# Shaping a minibinder against a Thermoflexus PIN-domain protein

The target is a predicted PIN-domain nuclease from Thermoflexus hugenholtzii, possibly part of a toxin-antitoxin system.

Target sequence: MRFLLNMNMPRSLSKHLQDKGYSCRHAGDIGLSHAEDWQIIEEARRQEEIILTHDLDYGRLLAFTRQSSPSIIIFRTRRSQPDQIFQKLIDILPQVEEYLRRGSIIVVEDQIIRIRRLPFDEPRR

Its site combines a strand running from Ile112 to Arg117, a hydrophobic patch around Ile105, Val107 and Phe120, and a helical face bearing Trp38, Leu61 and Phe64. The binder has 89 residues and meets these with a strand, a long loop and two helices.

Starting binder: QNRDDEVEDIVIDLRKGKPTLSRRPTDEFFDFDAEDYKRFFRRFMRRFRRRLRREGLDGERRRELRELFRRYYRAYREVIREIRRRRRQ

Predicted complex (target, then binder):
């Protein structure tokens, strides 16, 4: 799996993921420090990356545009220290990997994970 | 057909590890209502327009941004119509 961290995510998280053998980039390391949310979405889609973020607005953009990718994980946990986010991600990955492969928005809270498959609200004929 | 505006979410309780299904309207998945959608999208479109007017973009890149603008604007109109339709029910 391949990850893209937006500017609200800690850079040390990308190192933790890389040490576990994941491809992981941080927006600040690839010239996207000032990118708009839609630019991050288009980059992640182009590179087939999963977006990691604290920002619900990424999910809202996909819902508006009814897109089927990229998958997004939104962390809404009370504690957001890099090690805690890393451990939470590693713990949940076995349960959500298939949803992430098929295209999903995942909201991670302290006690639950909420998963919505992409695209939102399929078109009617 | 049952309630067309509800969508099934998958919920995993991390203490139990067992997935369950939950039915929620799309706007409740993100914890905000139709007016929040309008405000969010208007800010997003305003930033899009500002970027399109920025000097220094070449013709190909401006054309790509215009295409994205049209896609998002069309989607916005459809989302707002759907939310208003639900309120009449």
């Amino acid at each position: 799996m391949r990850f893209l961290l937006n500017m609200n995510m800690p850079r040390s998280l990308s190192k933790h993921l890389q040490d576990k053998g994941y491809s992981c980039r941080h927006a600040g390391d690839i010239g996207l420090s000032h990118a708009e949310d839609w630019q991050i979405i288009e980059e992640a889609r182009r590179q087939e990356e999963i977006i990691l973020t604290h920002d619900l607005d990424y999910g809202r953009l996909l819902a508006f545009t009814r897109q089927s990718s990229p998958s997004i994980i939104i962390f809404r946990t009370r504690r957001s220290q890099p090690d805690q986010i890393f451990q939470k991600l590693i713990d949940i990955l076995p349960q959500v990997e298939e949803y992430l492969r098929r295209g999903s928005i995942i909201v991670v809270e302290d006690q639950i994970i909420r998963i919505r498959r992409l695209p939102f609200d399929e078109p009617r004929r | 057909q049952n309630r067309d505006d509800e969508v099934e979410d998958i919920v995993i309780d991390l203490r139990k590890g067992k997935p369950t299904l939950s039915r929620r309207p799309t706007d409740e998945f993100f914890d905000f209502d139709a007016e929040d959608y309008k405000r969010f999208f208007r800010r997003f479109m305003r930033r899009f327009r500002r970027r399109l007017r920025r000097e220094g973009l070449d013709g190909e890149r401006r054309r790509e941004l215009r295409e994205l603008f049209r896609r998002y604007y069309r989607a916005y109109r459809e989302v707002i119509r759907e939310i208003r339709r639900r309120r009449r029910q």

Every structure and outcome here is computed, and none has been measured. Each candidate is built from the current lead, initially the starting binder, and compared with it. Mutations always refer to binder residues.

## The loop and the neighboring strand

The first candidate is Phe29Met + Phe30Tyr + Arg71Leu. Phe29 lies against target Ile105, Val107, Arg114 through Arg116 and Phe120, while Phe30 covers target Gly59, Arg60, Ala63, Ile105 and Phe120. Arg71, in the second helix, grazes target Gln67. The candidate ranks about level and is set aside. Met29 keeps only target Ile105, Val107 and Arg116, Tyr30 hydrogen-bonds to the target's Gly59 backbone, and Leu71 meets target Thr65 and Gln67. Gains and losses may cancel.

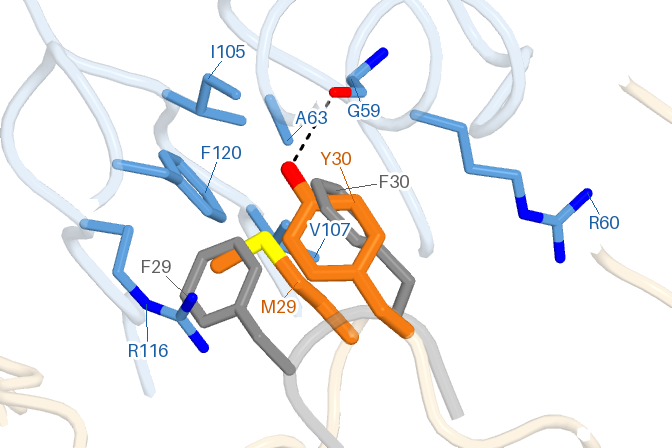
Phe30Tyr and Phe29Met near target Gly59, Arg60, Ile105 and Phe120, with old side chains gray, new ones orange and target residues blue. Here and below, any dashes link polar atoms that lie close in one sampled model; some don't hold up in repeat predictions, and the text doesn't count them.

Phe29Trp + Leu68Gln enlarges the ring on the hydrophobic patch and replaces a second-helix leucine touching target Trp38 and Glu42. Predicted affinity is essentially unchanged, so the lead stays. Trp29 still covers target Ile105 and Val107, and Gln68 trades nonpolar contact for a hydrogen bond to target Glu42. The patch seems to accommodate a larger ring without rewarding it.

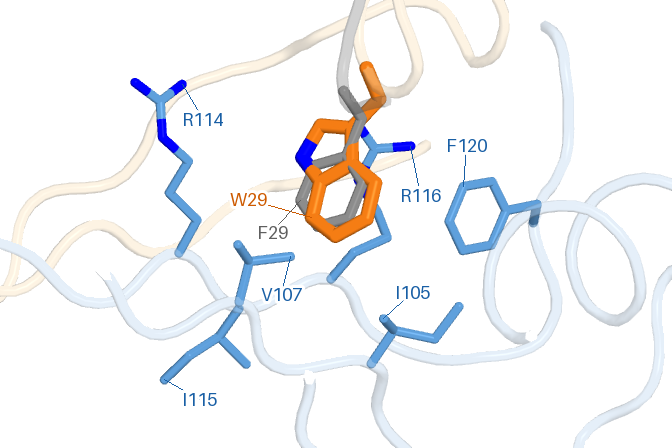
Phe29Trp beside target Ile105, Val107, Arg114, Arg116 and Phe120.

In Ile10Val + Val11Thr + Thr26Leu, two mutations fall on the strand. Ile10 touches target Tyr99 and pairs backbones with target Ile115, Val11 rests on target Ile112, and the loop's Thr26 meets target Phe120. The modelled interface holds steady, and nothing is carried forward. Val10 and Thr11 preserve their contacts, plausibly because both remain beta-branched, a shape that suits strands. Leu26 adds target Phe64 without evident benefit.

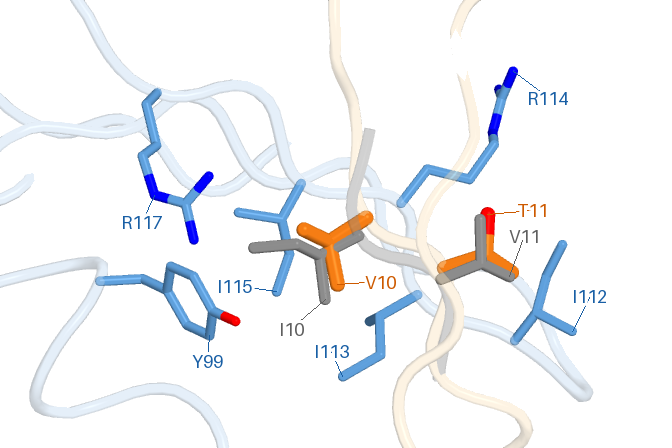
Ile10Val and Val11Thr along target Tyr99, Ile112 and Ile115.

## The first helix

Phe41Trp + Phe44Asn alters two aromatics. Phe41 has no consistent target partner, whereas Phe44 sits against target Trp38 and Leu61. In silico this candidate matches the lead without displacing it. Trp41 finds no partner either, and Asn44 only brushes target Leu61, suggesting that the ring at 44 contributes little in this pose.

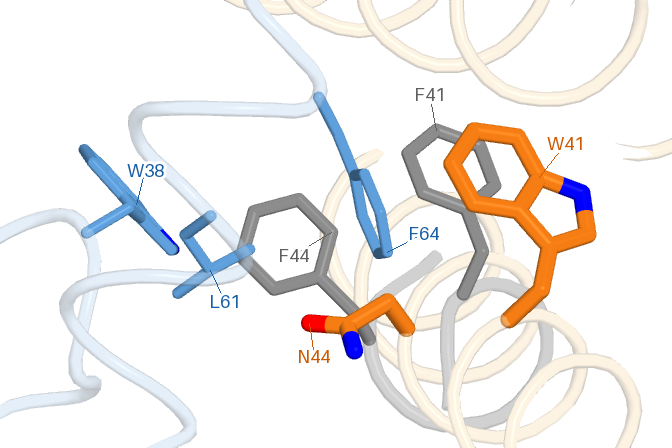
Phe44Asn and Phe41Trp near target Trp38, Leu61 and Phe64.

Gly17Gln + Phe44Ile exchanges the same ring and a loop glycine lying just within reach of target Gln95. The ranking hardly moves, and the lead remains. Gln17 makes no lasting contact and Ile44 skims target Leu61, so an aliphatic replacement appears no more useful than a polar one.

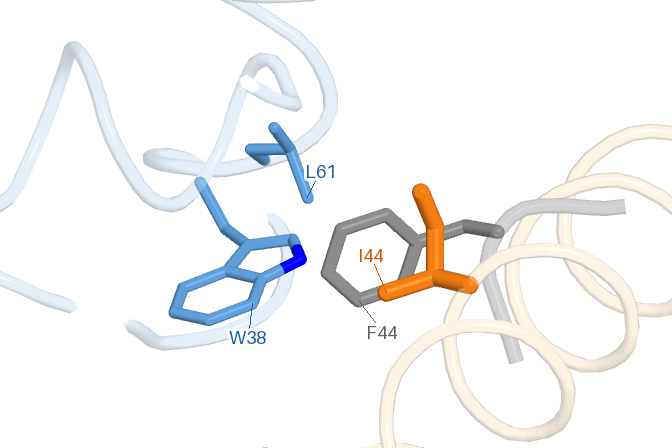
Phe44Ile opposite target Trp38 and Leu61.

Phe44Lys, on its own, puts a charge where the ring meets target Trp38 and Leu61. It is expected to bind about as well as the lead and is not retained. Lys44 forms a salt bridge with target Glu36, while the binder's loop loses some contact with target Arg60, Arg114 and Phe120. Position 44 seems permissive, with even a new charge pair bringing no net gain.

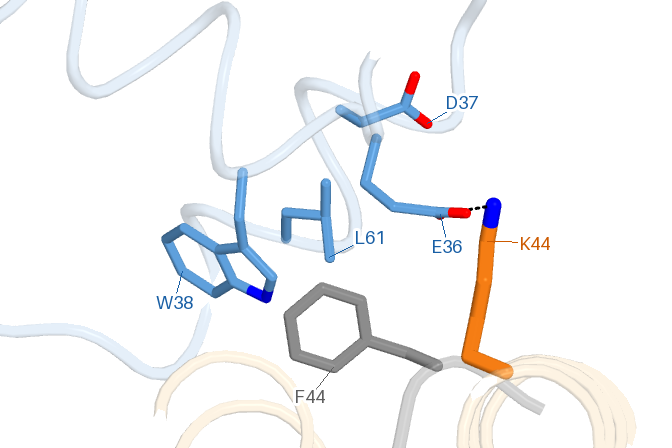
Phe44Lys among target Glu36, Asp37, Trp38 and Leu61.

## The loop over the hydrophobic patch

Phe29Leu + Asp31Asn replaces the ring covering target Ile105, Val107 and Phe120 and neutralizes a loop aspartate with no regular partner. The modelled interface is neither better nor worse, leaving the lead in place. Leu29 touches just target Leu56 and Val107, and Asn31 stays unengaged. With methionine, tryptophan and leucine all tolerated, hydrophobic character at 29 probably matters more than exact shape.

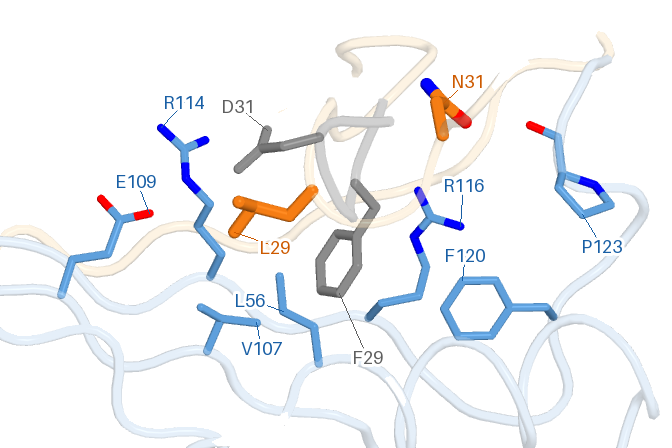
Phe29Leu and Asp31Asn near target Leu56, Val107, Arg116 and Phe120.

Next comes Phe30Gln + Glu78Gln. Phe30 spreads over target Gly59, Arg60, Ala63, Ile105 and Phe120, and Glu78 in the second helix forms a salt bridge with target Arg66. Predicted affinity increases, and both mutations enter the current lead. Gln30 touches only target Ala63, and Gln78 keeps faint contact with target Arg66. However, the binder's Asp9 and Asp27 gain salt bridges to target Arg114 and Arg116 respectively, and Phe29 now reaches target Leu56, Gly59, Arg60 and Ile74. Removing one ring may let its neighbor settle differently, though this pair cannot separate the two mutations.

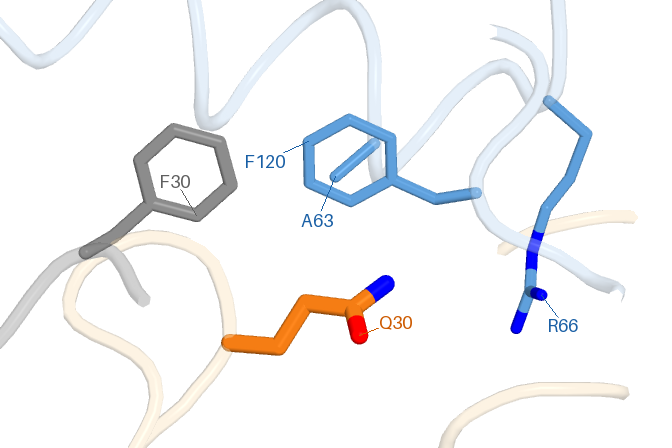
Phe30Gln with target Ala63, Arg66 and Phe120, the old binder laid onto the new pose.

## The strand and its surroundings

Ile12Tyr + Arg51Asn + Gln78Thr spans the strand and both helices. Ile12 nestles against target Gln95, Ile113 and Ile115 and pairs backbones with Ile113. Arg51 touches target Trp38 and Gln39 and hydrogen-bonds to the target's His34 backbone, while Gln78 grazes target Arg66. The candidate underperforms in silico and is dropped. No reliable pose emerges. Tyrosine could crowd the paired strands, but losing Arg51's contacts is also a plausible cause.

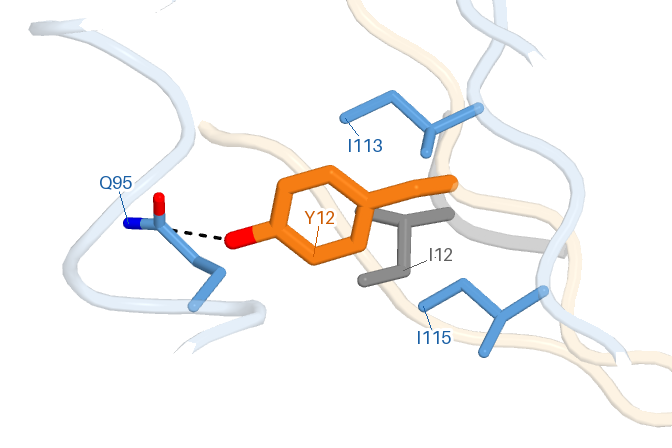
Ile12Tyr beside target Gln95, Ile113 and Ile115.

Glu8Lys + Phe29Asp + Glu55Ala changes two glutamates at the margins, Glu8 near target Arg116 and Glu55 near target Gln39, along with the ring set among target Leu56, Ile74, Ile105, Val107 and Phe120. This is expected to be a much weaker binder, and it is discarded. Its placement is uncertain. Burying aspartate where only hydrophobic residues have been tolerated is likely costly, and Lys8 may also be repelled by nearby target arginines.

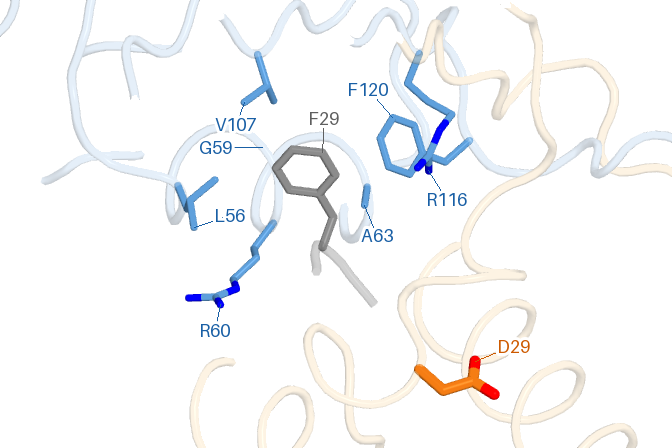
Phe29Asp near target Leu56, Arg60, Val107 and Phe120, the variant laid onto the earlier design's pose.

Arg3Leu + Ile12Leu removes a terminal-loop charge that brushes target Arg124 and reshapes the side chain against target Gln95, Ile113 and Ile115. The modelled interface deteriorates sharply, so the lead is unchanged. No dependable contacts can be read. Both replacements of Ile12 lack its beta branch, which hints that the strand needs that shape, but neither is tested alone.

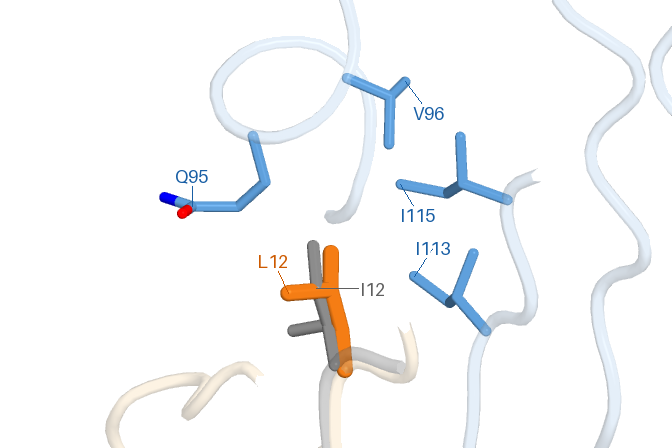
Ile12Leu against target Gln95, Val96, Ile113 and Ile115.

In Glu8Tyr + Ile10Val + Tyr72Val, Glu8 borders target Arg116, Ile10 contacts target Tyr99 and Ile115, and the second helix's Tyr72 leans on target Trp38 and Thr65. The candidate ranks worse and goes no further. Its docking is unresolved. Since Val10 was tolerated in the starting binder, suspicion falls more on the lost acid at 8 or the lost ring at 72.

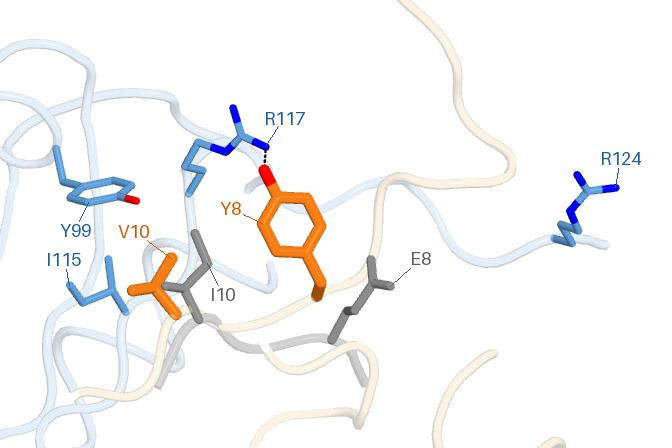
Ile10Val and Glu8Tyr near target Tyr99, Ile115, Arg117 and Arg124.

## Around the target's Trp38

Phe40Asn changes a single first-helix residue, which touched target Asp57 and Leu61 at the start but has no stable partner in the current lead. Predicted affinity increases greatly, making this the new lead. The pose shifts, and Asn40 meets target Glu36. The binder's Tyr37 leaves target Phe64 to join Phe41 against target Trp38, Phe32 reaches target Leu61, and Arg47 gives up its salt bridge to target Glu36. The benefit probably comes from reseating the helix once an idle ring is gone, more than from the asparagine's own contact.

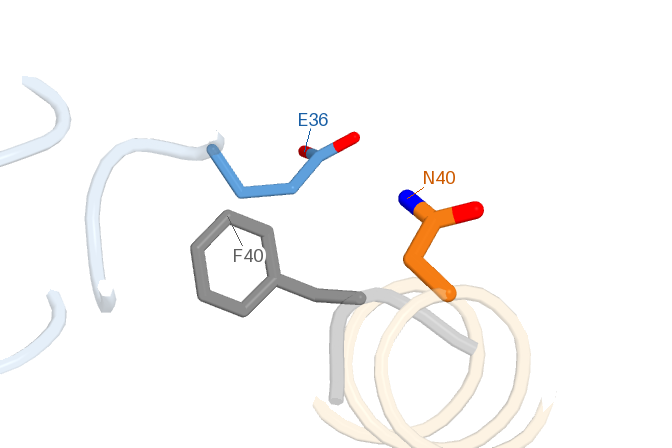
Phe40Asn beside target Glu36, the old binder laid onto the new pose.

Ile10Tyr + Tyr37Arg replaces the strand residue on target Tyr99 and Ile115 and the helix ring now resting on target Trp38 and Leu61. The candidate ranks far worse and is rejected. The model cannot place it with confidence. Tyrosine may be too bulky where isoleucine and valine fit, or arginine may suit the nonpolar face poorly.

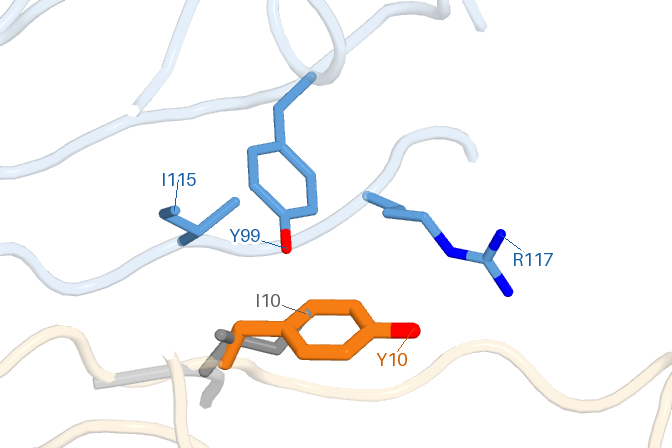
Ile10Tyr near target Tyr99, Ile115 and Arg117.

## The N-terminus, loop and second helix

Arg3Phe + Asp27Pro alters Arg3, now without a consistent target contact, and the loop's Asp27, which forms a salt bridge with target Arg116. Predicted affinity decreases steeply, and the lead stands. No trustworthy pose is found. Proline removes the charge and restricts the backbone, which could disrupt the loop. Still, both candidates with a hydrophobic residue at 3 fare badly, so that position cannot be cleared.

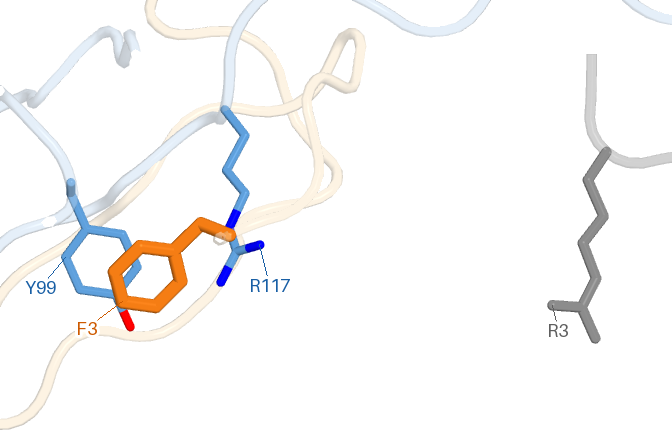
Arg3Phe near target Tyr99 and Arg117, the variant laid onto the earlier design's pose.

Asp4Asn + Phe48Val + Ala75Thr follows. Asp4 lightly touches target Arg124, Phe48 in the first helix has no steady partner in this pose, and Ala75 in the second sits against target Glu42. The candidate outperforms the lead in silico, and all three mutations are carried forward. Asn4 lies against target Arg124, while Val48 remains unengaged. Thr75 touches target Leu61 and hydrogen-bonds to target Gln67, and the binder's Gln78 gains target Thr65. Threonine's methyl and hydroxyl may suit this mixed surface, though its share of the gain is not isolated.

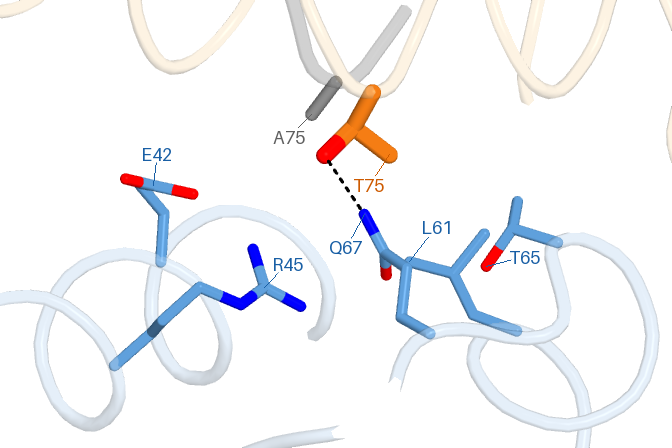
Ala75Thr among target Glu42, Arg45, Leu61, Thr65 and Gln67.

Gln30Phe restores the original ring at a loop position where glutamine now makes no regular target contact. The modelled interface deteriorates greatly, so Gln30 stays. Phe30 does reach target Ile105 and Phe120, but the pose shifts and the binder's Tyr37 returns to target Phe64. Binder Asp9 and Glu28 lose their salt bridges to target Arg114, and Phe32 leaves target Leu61. The ring apparently gains local contact at the expense of the wider arrangement.

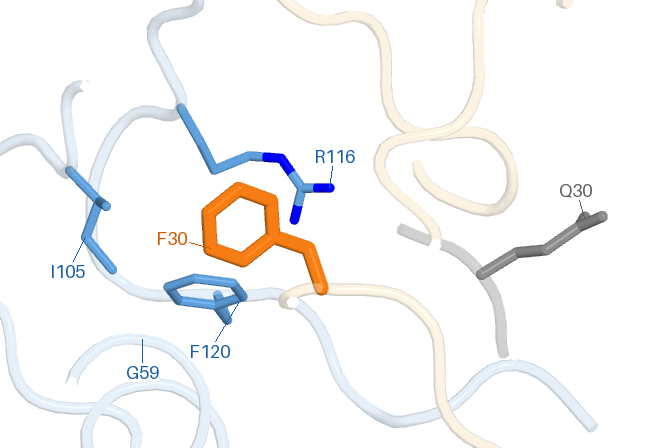
Gln30Phe near target Gly59, Ile105, Arg116 and Phe120, the old binder laid onto the new pose.

## The whole interface

The best design overall is Asp4Asn + Phe30Gln + Phe40Asn + Phe48Val + Ala75Thr + Glu78Gln. It ranks far better than the starting binder, and its predicted interface is confident.

Final binder: QNRNDEVEDIVIDLRKGKPTLSRRPTDEFQDFDAEDYKRNFRRFMRRVRRRLRREGLDGERRRELRELFRRYYRTYRQVIREIRRRRRQ

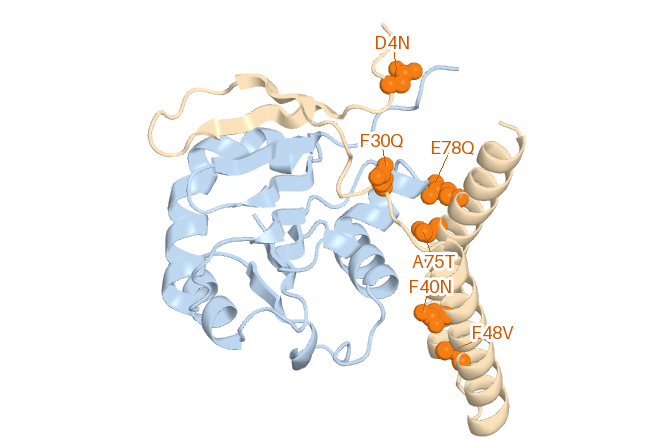
The final complex, with the target pale blue, the binder pale orange and side chains that differ from the start as orange spheres.

The predictions favor a binder strand that pairs through Ile10, Ile12 and Leu14 with target Ile115, Ile113 and Gln111, using compact, beta-branched side chains at 10 and 12. They favor a hydrophobic residue at binder position 29 for the patch around target Leu56, Ile74, Ile105 and Phe120. Acids at binder positions 9, 27 and 28 complement target Arg114 and Arg116.

On the helical face, the preferred model surrounds target Trp38 with binder Tyr37, Phe41, Phe44 and Tyr72, although position 44 was permissive in the starting pose. Binder Phe32, Val79 and Ile83 cover target Phe64, while Thr75 and Gln78 offer hydrogen bonds to target Gln67.

The clearest things to avoid are phenylalanines at binder positions 30 and 40, where single mutations show that glutamine and asparagine, respectively, give much higher predicted affinity. Evidence from combined mutations also argues, less firmly, against a charge at 29 or 37, tyrosine at 10 or 12, leucine at 12, proline at 27, a hydrophobic residue at 3 and loss of the acid at 8.